The starting design is a nanobody modeled against the homoprotocatechuate degradative operon repressor from Comamonadaceae. All structures and binding outcomes here are computed, and none has been tested experimentally.

Target: MSTAFAHRNLPRLLLQAREAVMAHNRPWLREHGLSDQQWRVLRVLGEHGTVETGRVAREAYILGPSLTGVLARMERDGLVHRTVHPVIPPKVEYRLTELGHSLGESFCGVWRWAERNLDAVATARTAFDARTASSRV

Starting nanobody: QVQLQESGGGLVQAGGSLRLSCAASGNTFSIILMGWYRQAPGKEREFVAGIIEEKIYYADSVKGRFTISRDNAKNTVYLQMNSLKPEDTAVYYCAAYLEDTGEIYWGQGTQVTVSS

Structure prediction before any mutation:
Amino acid sequence: MSTAFAHRNLPRLLLQAREAVMAHNRPWLREHGLSDQQWRVLRVLGEHGTVETGRVAREAYILGPSLTGVLARMERDGLVHRTVHPVIPPKVEYRLTELGHSLGESFCGVWRWAERNLDAVATARTAFDARTASSRV
Amino acid sequence: QVQLQESGGGLVQAGGSLRLSCAASGNTFSIILMGWYRQAPGKEREFVAGIIEEKIYYADSVKGRFTISRDNAKNTVYLQMNSLKPEDTAVYYCAAYLEDTGEIYWGQGTQVTVSS
């Protein structure tokens, strides 16, 4: 079925759907002391296992300078394990701890729901915006 | 970005000693290695000594003769070079590896010349 991409492009729709899911989870994350960036790191490590710092940055879309602070806080909270390989130059890798995996599983259902429902969320928002715009003076 | 400032090179007779120092400034929070490399004429740059976090590493060719140390408060590393040999003649480079960029930052280098 051809969609009206002339009105909405696919990259923009995907960004909107992502933000809708993140906005839904953000209050829970804040209640439990987690940032959006920490959640993205949990996902990357949960999916890929043991990962070098640079790849975590790329896969989580976090700038390198910001990422090292995020990882330090997660390590302090016992969510990730950091390994420094004694080669020159150093190779630094991260993986989830058992606690990190447990936390990631708590959010797994929300992410699966979001992935299955991206089009439905976009459709509902469009309908809401149309109703809200018509009711404005 | 990190800036590295080296000092202490020079000319010395075989068997003598020199002490190099290197101070890092700028965005130093993600430095996980500070240390020294050297490059002799016609050779590739090679690792000499370094501190990765709290662990010290030496190239085999300098073990027992060179000692690396660090002043954590000043982000400064020192290389005490004893029992110098003509084979130690090289340009010595301070190096810092930053986790957040995944890159090595280099000093300007300081010449060490050991005469026989």
């Amino acid at each position: 079925m051809s969609t009206a991409f002339a009105h909405r492009n696919l990259p923009r729709l995907l960004l909107q759907a992502r933000e809708a899911v993140m906005a839904h989870n953000r209050p829970w994350l804040r209640e439990h002391g987690l940032s959006d960036q920490q959640w993205r790191v949990l996902r990357v490590l949960g999916e890929h296992g043991t990962v070098e710092t640079g790849r975590v940055a790329r896969e989580a879309y976090i700038l390198g300078p910001s990422l090292t602070g995020v990882l330090a806080r997660m390590e302090r909270d016992g969510l990730v394990h950091r390994t420094v390989h004694p080669v020159i130059p150093p190779k630094v890798e991260y993986r989830l701890t058992e606690l990190g995996h447990s936390l990631g599983e708590s959010f797994c259902g929300v992410w699966r729901w979001a992935e299955r429902n991206l089009d439905a969320v976009a459709t509902a928002r469009t309908a809401f915006d149309a109703r809200t715009a018509s009711s404005r003076v | 970005q990190v800036q590295l400032q080296e000092s202490g090179g020079g000319l010395v007779q075989a068997g003598g000693s020199l002490r190099l120092s290197c101070a890092a400034s700028g965005n130093t929070f993600s430095i996980i290695l500070m240390g020294w490399y050297r490059q002799a004429p016609g050779k590739e740059r090679e690792f000499v000594a370094g501190i990765i976090e709290e662990k010290i590493y030496y190239a085999d060719s300098v073990k027992g003769r060179f000692t690396i140390s660090r002043d954590n408060a000043k982000n400064t590393v020192y290389l005490q070079m004893n029992s110098l040999k003509p084979e130690d003649t090289a340009v010595y480079y301070c190096a810092a590896y930053l986790e957040d960029t995944g890159e090595i930052y280099w000093g300007q280098g300081t010449q060490v010349t050991v005469s026989s």

Numbering runs sequentially along each chain, not by an antibody scheme. The nanobody gathers hydrophobic side chains around the target loop from Pro86 to Pro90. Its Glu53 and Glu99 form salt bridges with target Arg82, and Glu99 also hydrogen-bonds to target Thr53 and Tyr94. Each step edits the reference, the best design so far. Edited residues are always the binder's.

## Step 1

Ile32 in CDR1 rests on target Pro90, and Ile104 in CDR3 on Pro89. Is the p.Ile32Val/p.Ile104Ala variant predicted to bind more strongly?

Result: No, it appears to bind far more weakly, and no reliable pose emerges. Shortening both side chains may leave the prolines poorly covered.

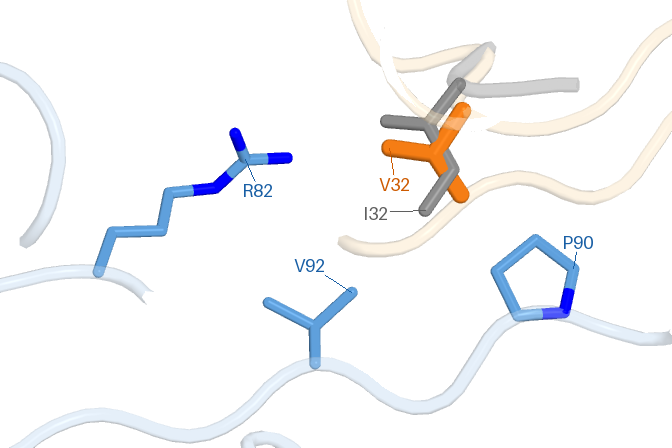
The p.Ile32Val edit, overlaid on the earlier pose near target Arg82, Pro90 and Val92, with the old side chain gray, the new orange and the target blue. Each close-up shows one of several predicted models, with close polar atoms joined by dashes; a bond that most other predictions lack is treated as absent in the text.

## Step 2

Asp100 in CDR3 lies against target Gly64 and Thr68. What is the predicted outcome of p.Asp100His?

Result: No meaningful shift. Histidine keeps only Gly64, while binder Phe29 picks up target Pro65. The negative charge seems dispensable here.

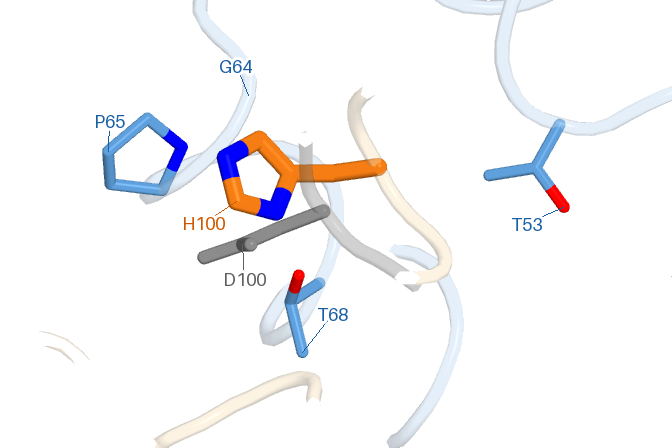
The p.Asp100His edit near target Gly64, Pro65 and Thr68.

## Step 3

Leu33 in CDR1 touches target Pro90, and Glu53 in CDR2 pairs with Arg82. Could p.Leu33Glu/p.Glu53Gln boost binding?

Result: No, predicted binding falls sharply, with no dependable pose. Placing a charge against proline and losing a salt bridge are both plausible causes.

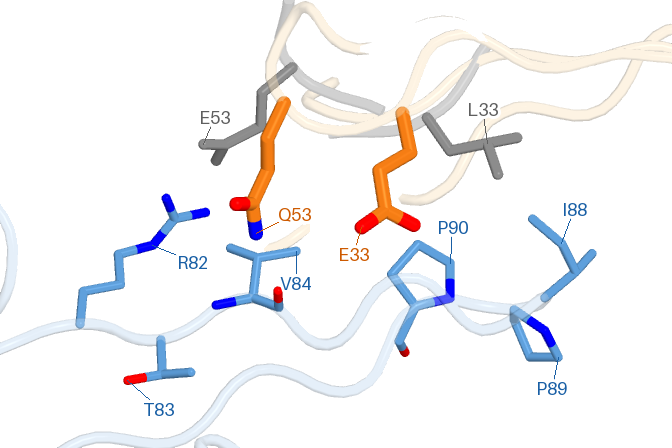
The p.Leu33Glu/p.Glu53Gln edits, overlaid on the earlier pose near target Arg82 and Pro90.

## Step 4

Leu33 and Ile104 contact target Pro90 and Pro89, respectively. Is p.Leu33Phe/p.Ile104Leu likely to hurt the interaction?

Result: No, it is predicted to help, and becomes the reference. Phe33 spans Ile88 and Pro90, Leu104 only grazes Pro89, and binder Tyr37 loses Ile88. Broader hydrophobic cover may help, though neither edit alone can be credited.

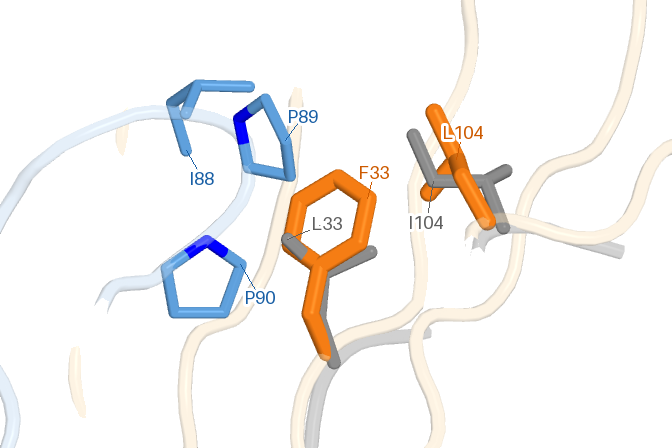
The p.Leu33Phe/p.Ile104Leu edits beside target Ile88, Pro89 and Pro90.

## Step 5

Phe33 covers target Ile88 and Pro90, while Leu104 brushes Pro89. Does p.Phe33Tyr/p.Leu104His affect binding?

Result: It seems to: predicted binding weakens. Tyr33 adds Pro89 to its contacts, and His104 settles against it too. Polar groups may be costly on this nonpolar loop despite the extra contact.

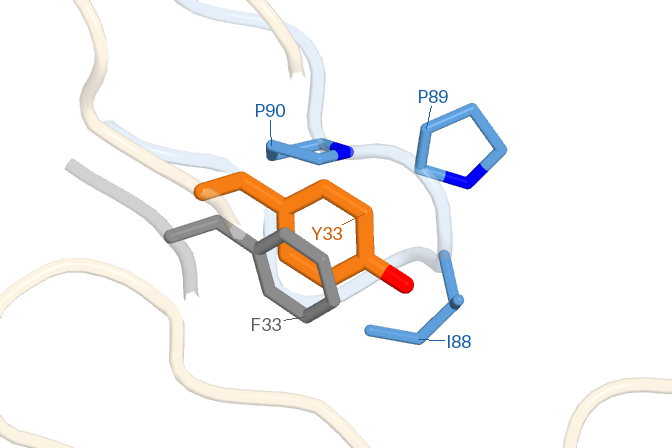
The p.Phe33Tyr edit beside target Ile88, Pro89 and Pro90.

## Step 6

Ile32 meets target Pro90, and Tyr57 in CDR2 meets Pro86. Is the p.Ile32Tyr/p.Tyr57Glu variant predicted to bind more strongly?

Result: No, it appears much weaker, and its placement is uncertain. Tyrosine may crowd position 32, or glutamate may poorly replace a ring against proline.

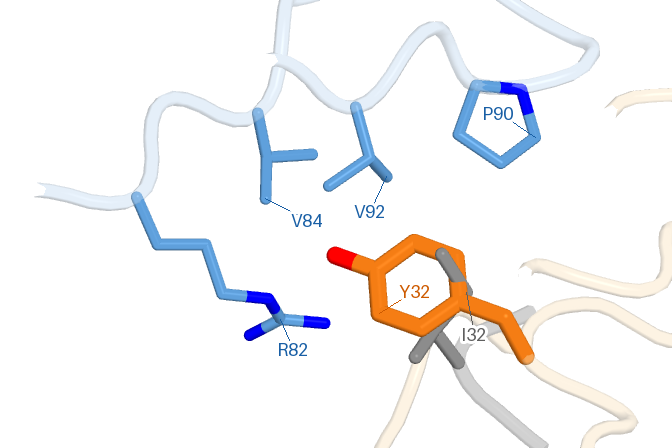
The p.Ile32Tyr edit near target Arg82, Val84, Pro90 and Val92.

## Step 7

Phe33 lies on target Ile88 and Pro90, and Tyr97 in CDR3 on Pro89 and Pro90. What is the predicted outcome of p.Phe33Met/p.Tyr97Gln?

Result: A large reduction, with no convincing pose. Two rings leave the prolines at once, so this step cannot apportion the loss.

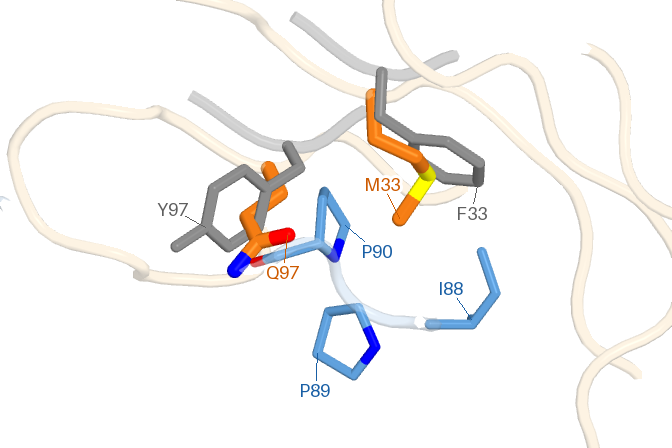
The p.Phe33Met/p.Tyr97Gln edits near target Ile88, Pro89 and Pro90.

## Step 8

The reference still has Phe33 against target Ile88 and Pro90. Could p.Phe33Met alone boost binding?

Result: No, predicted binding stays level, so Phe33 remains. Met33 keeps Pro90, and binder Tyr57 picks up Ile88. A flexible hydrophobe apparently suffices, which points to p.Tyr97Gln as the main problem in step 7.

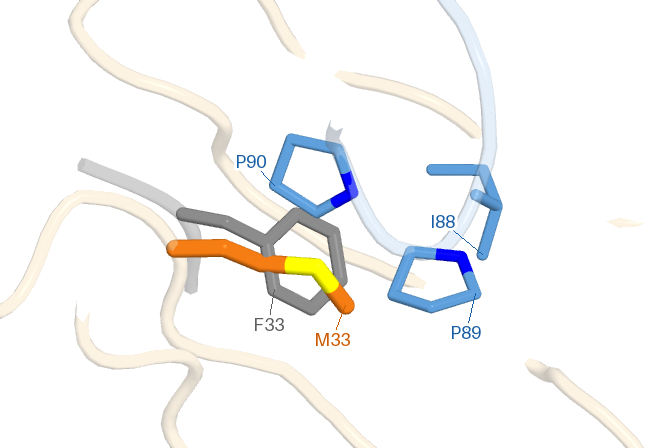
The p.Phe33Met edit beside target Ile88, Pro89 and Pro90.

## Step 9

Asp100 now only skims target Gly64, Pro65 and Thr68. Is p.Asp100Thr likely to hurt the interaction?

Result: No, it is expected to help, and is carried forward. Thr100 sits against Gly64, and binder Tyr57 gains Ile88. A compact, branched side chain may fit this helix surface better than aspartate or histidine.

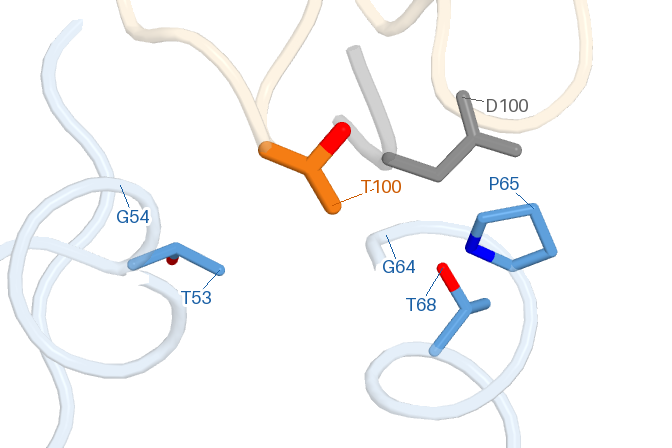
The p.Asp100Thr edit near target Gly64, Pro65 and Thr68.

## Step 10

Glu53 forms a salt bridge with target Arg82. Does p.Glu53Phe affect binding?

Result: It seems to: predicted binding weakens greatly. Phe53 leans on Val84 instead, and binder Ile32 loses its contact with Val92. Nonpolar packing apparently cannot replace the charge pair.

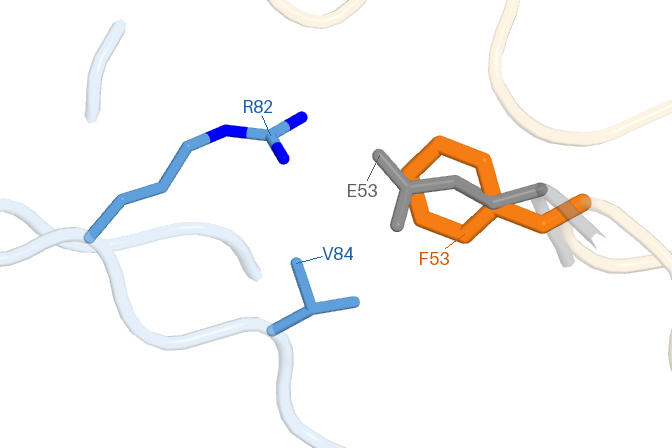
The p.Glu53Phe edit near target Arg82 and Val84.

## Step 11

Thr100 rests on target Gly64. Is the p.Thr100Asn variant predicted to bind more strongly?

Result: No, it appears to bind more weakly, although Asn100 keeps that contact and adds a hydrogen bond to the Gly64 backbone. The contacts do not explain the drop; threonine's shape may matter more.

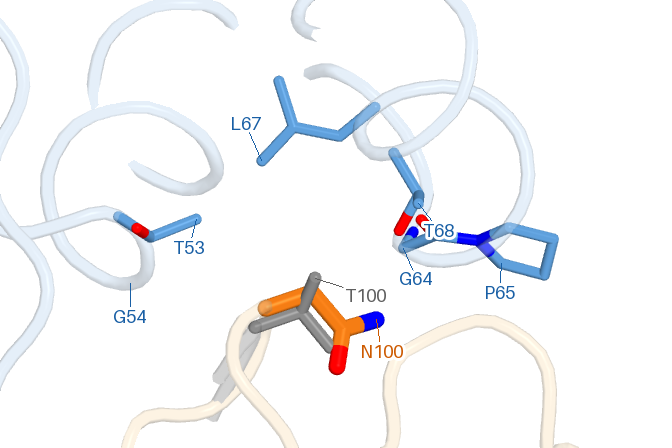
The p.Thr100Asn edit near target Gly64, Pro65 and Thr68.

## Step 12

Leu104 makes marginal contact with target Pro89. What is the predicted outcome of p.Leu104Arg?

Result: A reduction. Arg104 finds no lasting partner, though binder Thr100 gains target Thr53. Even a light contact on this proline seems to favor a hydrophobe.

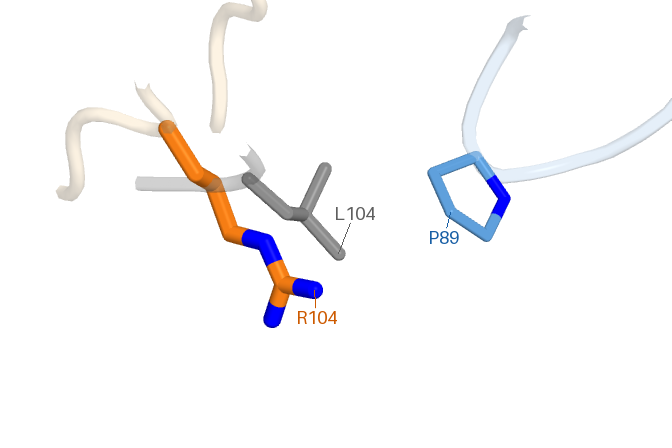
The p.Leu104Arg edit near target Pro89.

## Step 13

Tyr97 covers target Pro89 and Pro90 and hydrogen-bonds to the Pro90 backbone. Could p.Tyr97Arg boost binding?

Result: No, it is predicted to reduce binding. Arg97 keeps the hydrogen bond and gains a salt bridge with target Glu52, but loses the proline packing. The ring is probably worth more than the new charge pair.

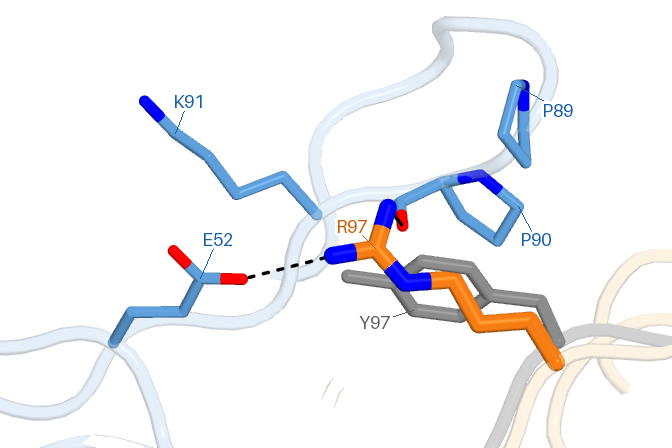
The p.Tyr97Arg edit near target Glu52, Pro89 and Pro90.

## Step 14

Glu53 remains paired with target Arg82. Is p.Glu53Tyr likely to hurt the interaction?

Result: Yes, the predicted loss is large. Tyr53 both hydrogen-bonds to Arg82 and lies against it, but is neutral. Every replacement tried here removes the negative charge, suggesting that it matters.

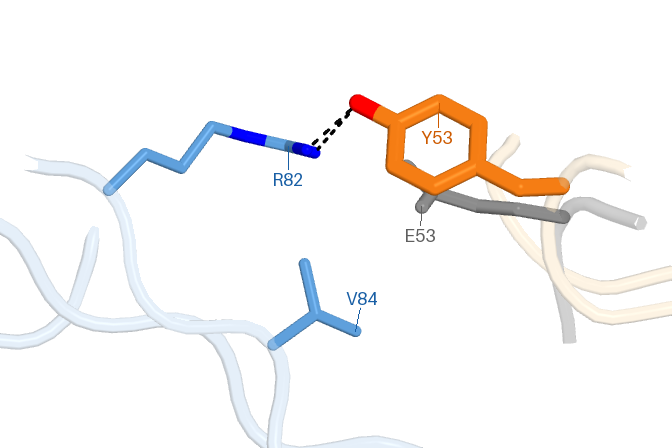
The p.Glu53Tyr edit near target Arg82 and Val84.

## Step 15

Phe29 in CDR1 touches target Gly64 and Pro65, and Ile52 in CDR2 touches Ile88 and Pro90. Does p.Phe29Ile/p.Ile52Phe affect binding?

Result: It seems to: predicted binding is far weaker. Ile29 keeps only Pro65, Phe52 trades Ile88 for Val84, and binder Ile32 loses Pro90. The packing around the loop may be disturbed, but either edit could be responsible.

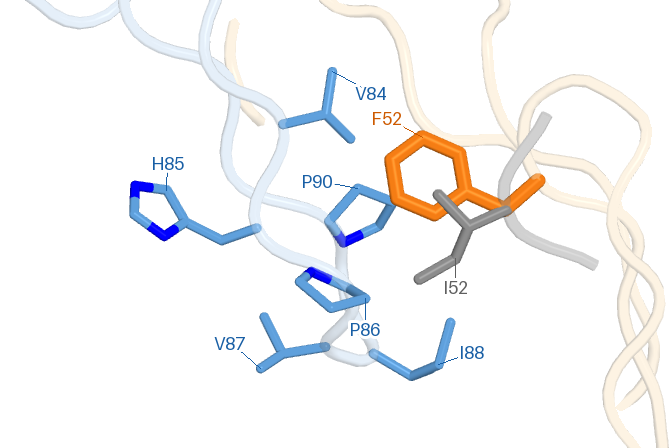
The p.Ile52Phe edit near target Val84, Ile88 and Pro90.

## Step 16

Tyr97 provides both proline packing and a hydrogen bond to the target's Pro90 backbone. Is the p.Tyr97Ile variant predicted to bind more strongly?

Result: No, it appears far weaker, without a trustworthy pose. Isoleucine has neither a ring nor a side-chain hydrogen-bond donor, so hydrophobicity alone seems insufficient.

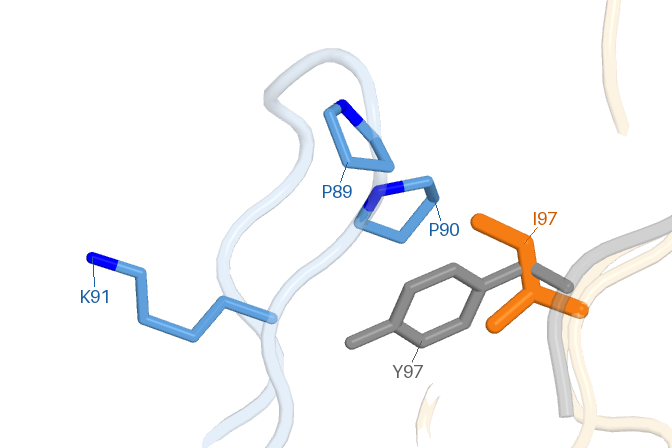
The p.Tyr97Ile edit near target Pro89, Pro90 and Lys91.

## Step 17

Gly102 in CDR3 has no consistent contact with the target. What is the predicted outcome of p.Gly102Ser?

Result: An improvement, giving a new reference. Ser102 contacts target Glu52 and hydrogen-bonds to the Gly54 backbone, while binder Tyr97 loses Pro89. A small polar side chain probably gives CDR3 an additional anchor.

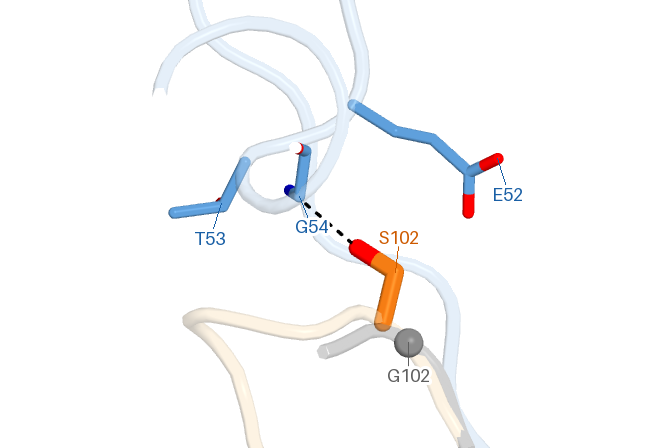
The p.Gly102Ser edit beside target Glu52, Thr53 and Gly54.

## What this target wants

The best design carries p.Leu33Phe/p.Asp100Thr/p.Gly102Ser/p.Ile104Leu. It is predicted to bind far better than the start, with a confidently modeled interface.

Final nanobody: QVQLQESGGGLVQAGGSLRLSCAASGNTFSIIFMGWYRQAPGKEREFVAGIIEEKIYYADSVKGRFTISRDNAKNTVYLQMNSLKPEDTAVYYCAAYLETTSELYWGQGTQVTVSS

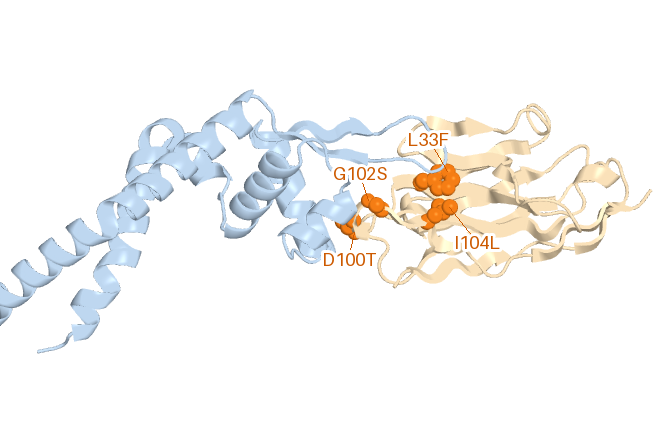
The final complex, with the target pale blue, the binder pale orange and the side chains that differ from the start as orange spheres.

The predictions favor hydrophobic cover for target Ile88, Pro89 and Pro90: phenylalanine or methionine at binder position 33, leucine at 104, and Tyr97 with both its ring and its hydrogen bond. Binder Ile32, Phe47, Ile52 and Tyr57 complete that cover, and Phe29 meets target Gly64 and Pro65, though none of these was edited alone.

Target Arg82 appears to want an acidic partner at binder position 53. Binder Glu99, never varied, also pairs with it and hydrogen-bonds to target Thr53 and Tyr94. Near the target's helices, the models prefer small hydroxyl-bearing residues: Thr100 against Gly64 and Ser102 against Gly54.

The predictions argue against neutralizing Glu53, replacing Tyr97, or bringing charge to the proline loop. A new hydrogen bond or salt bridge is not enough to justify an edit, especially when it costs existing packing.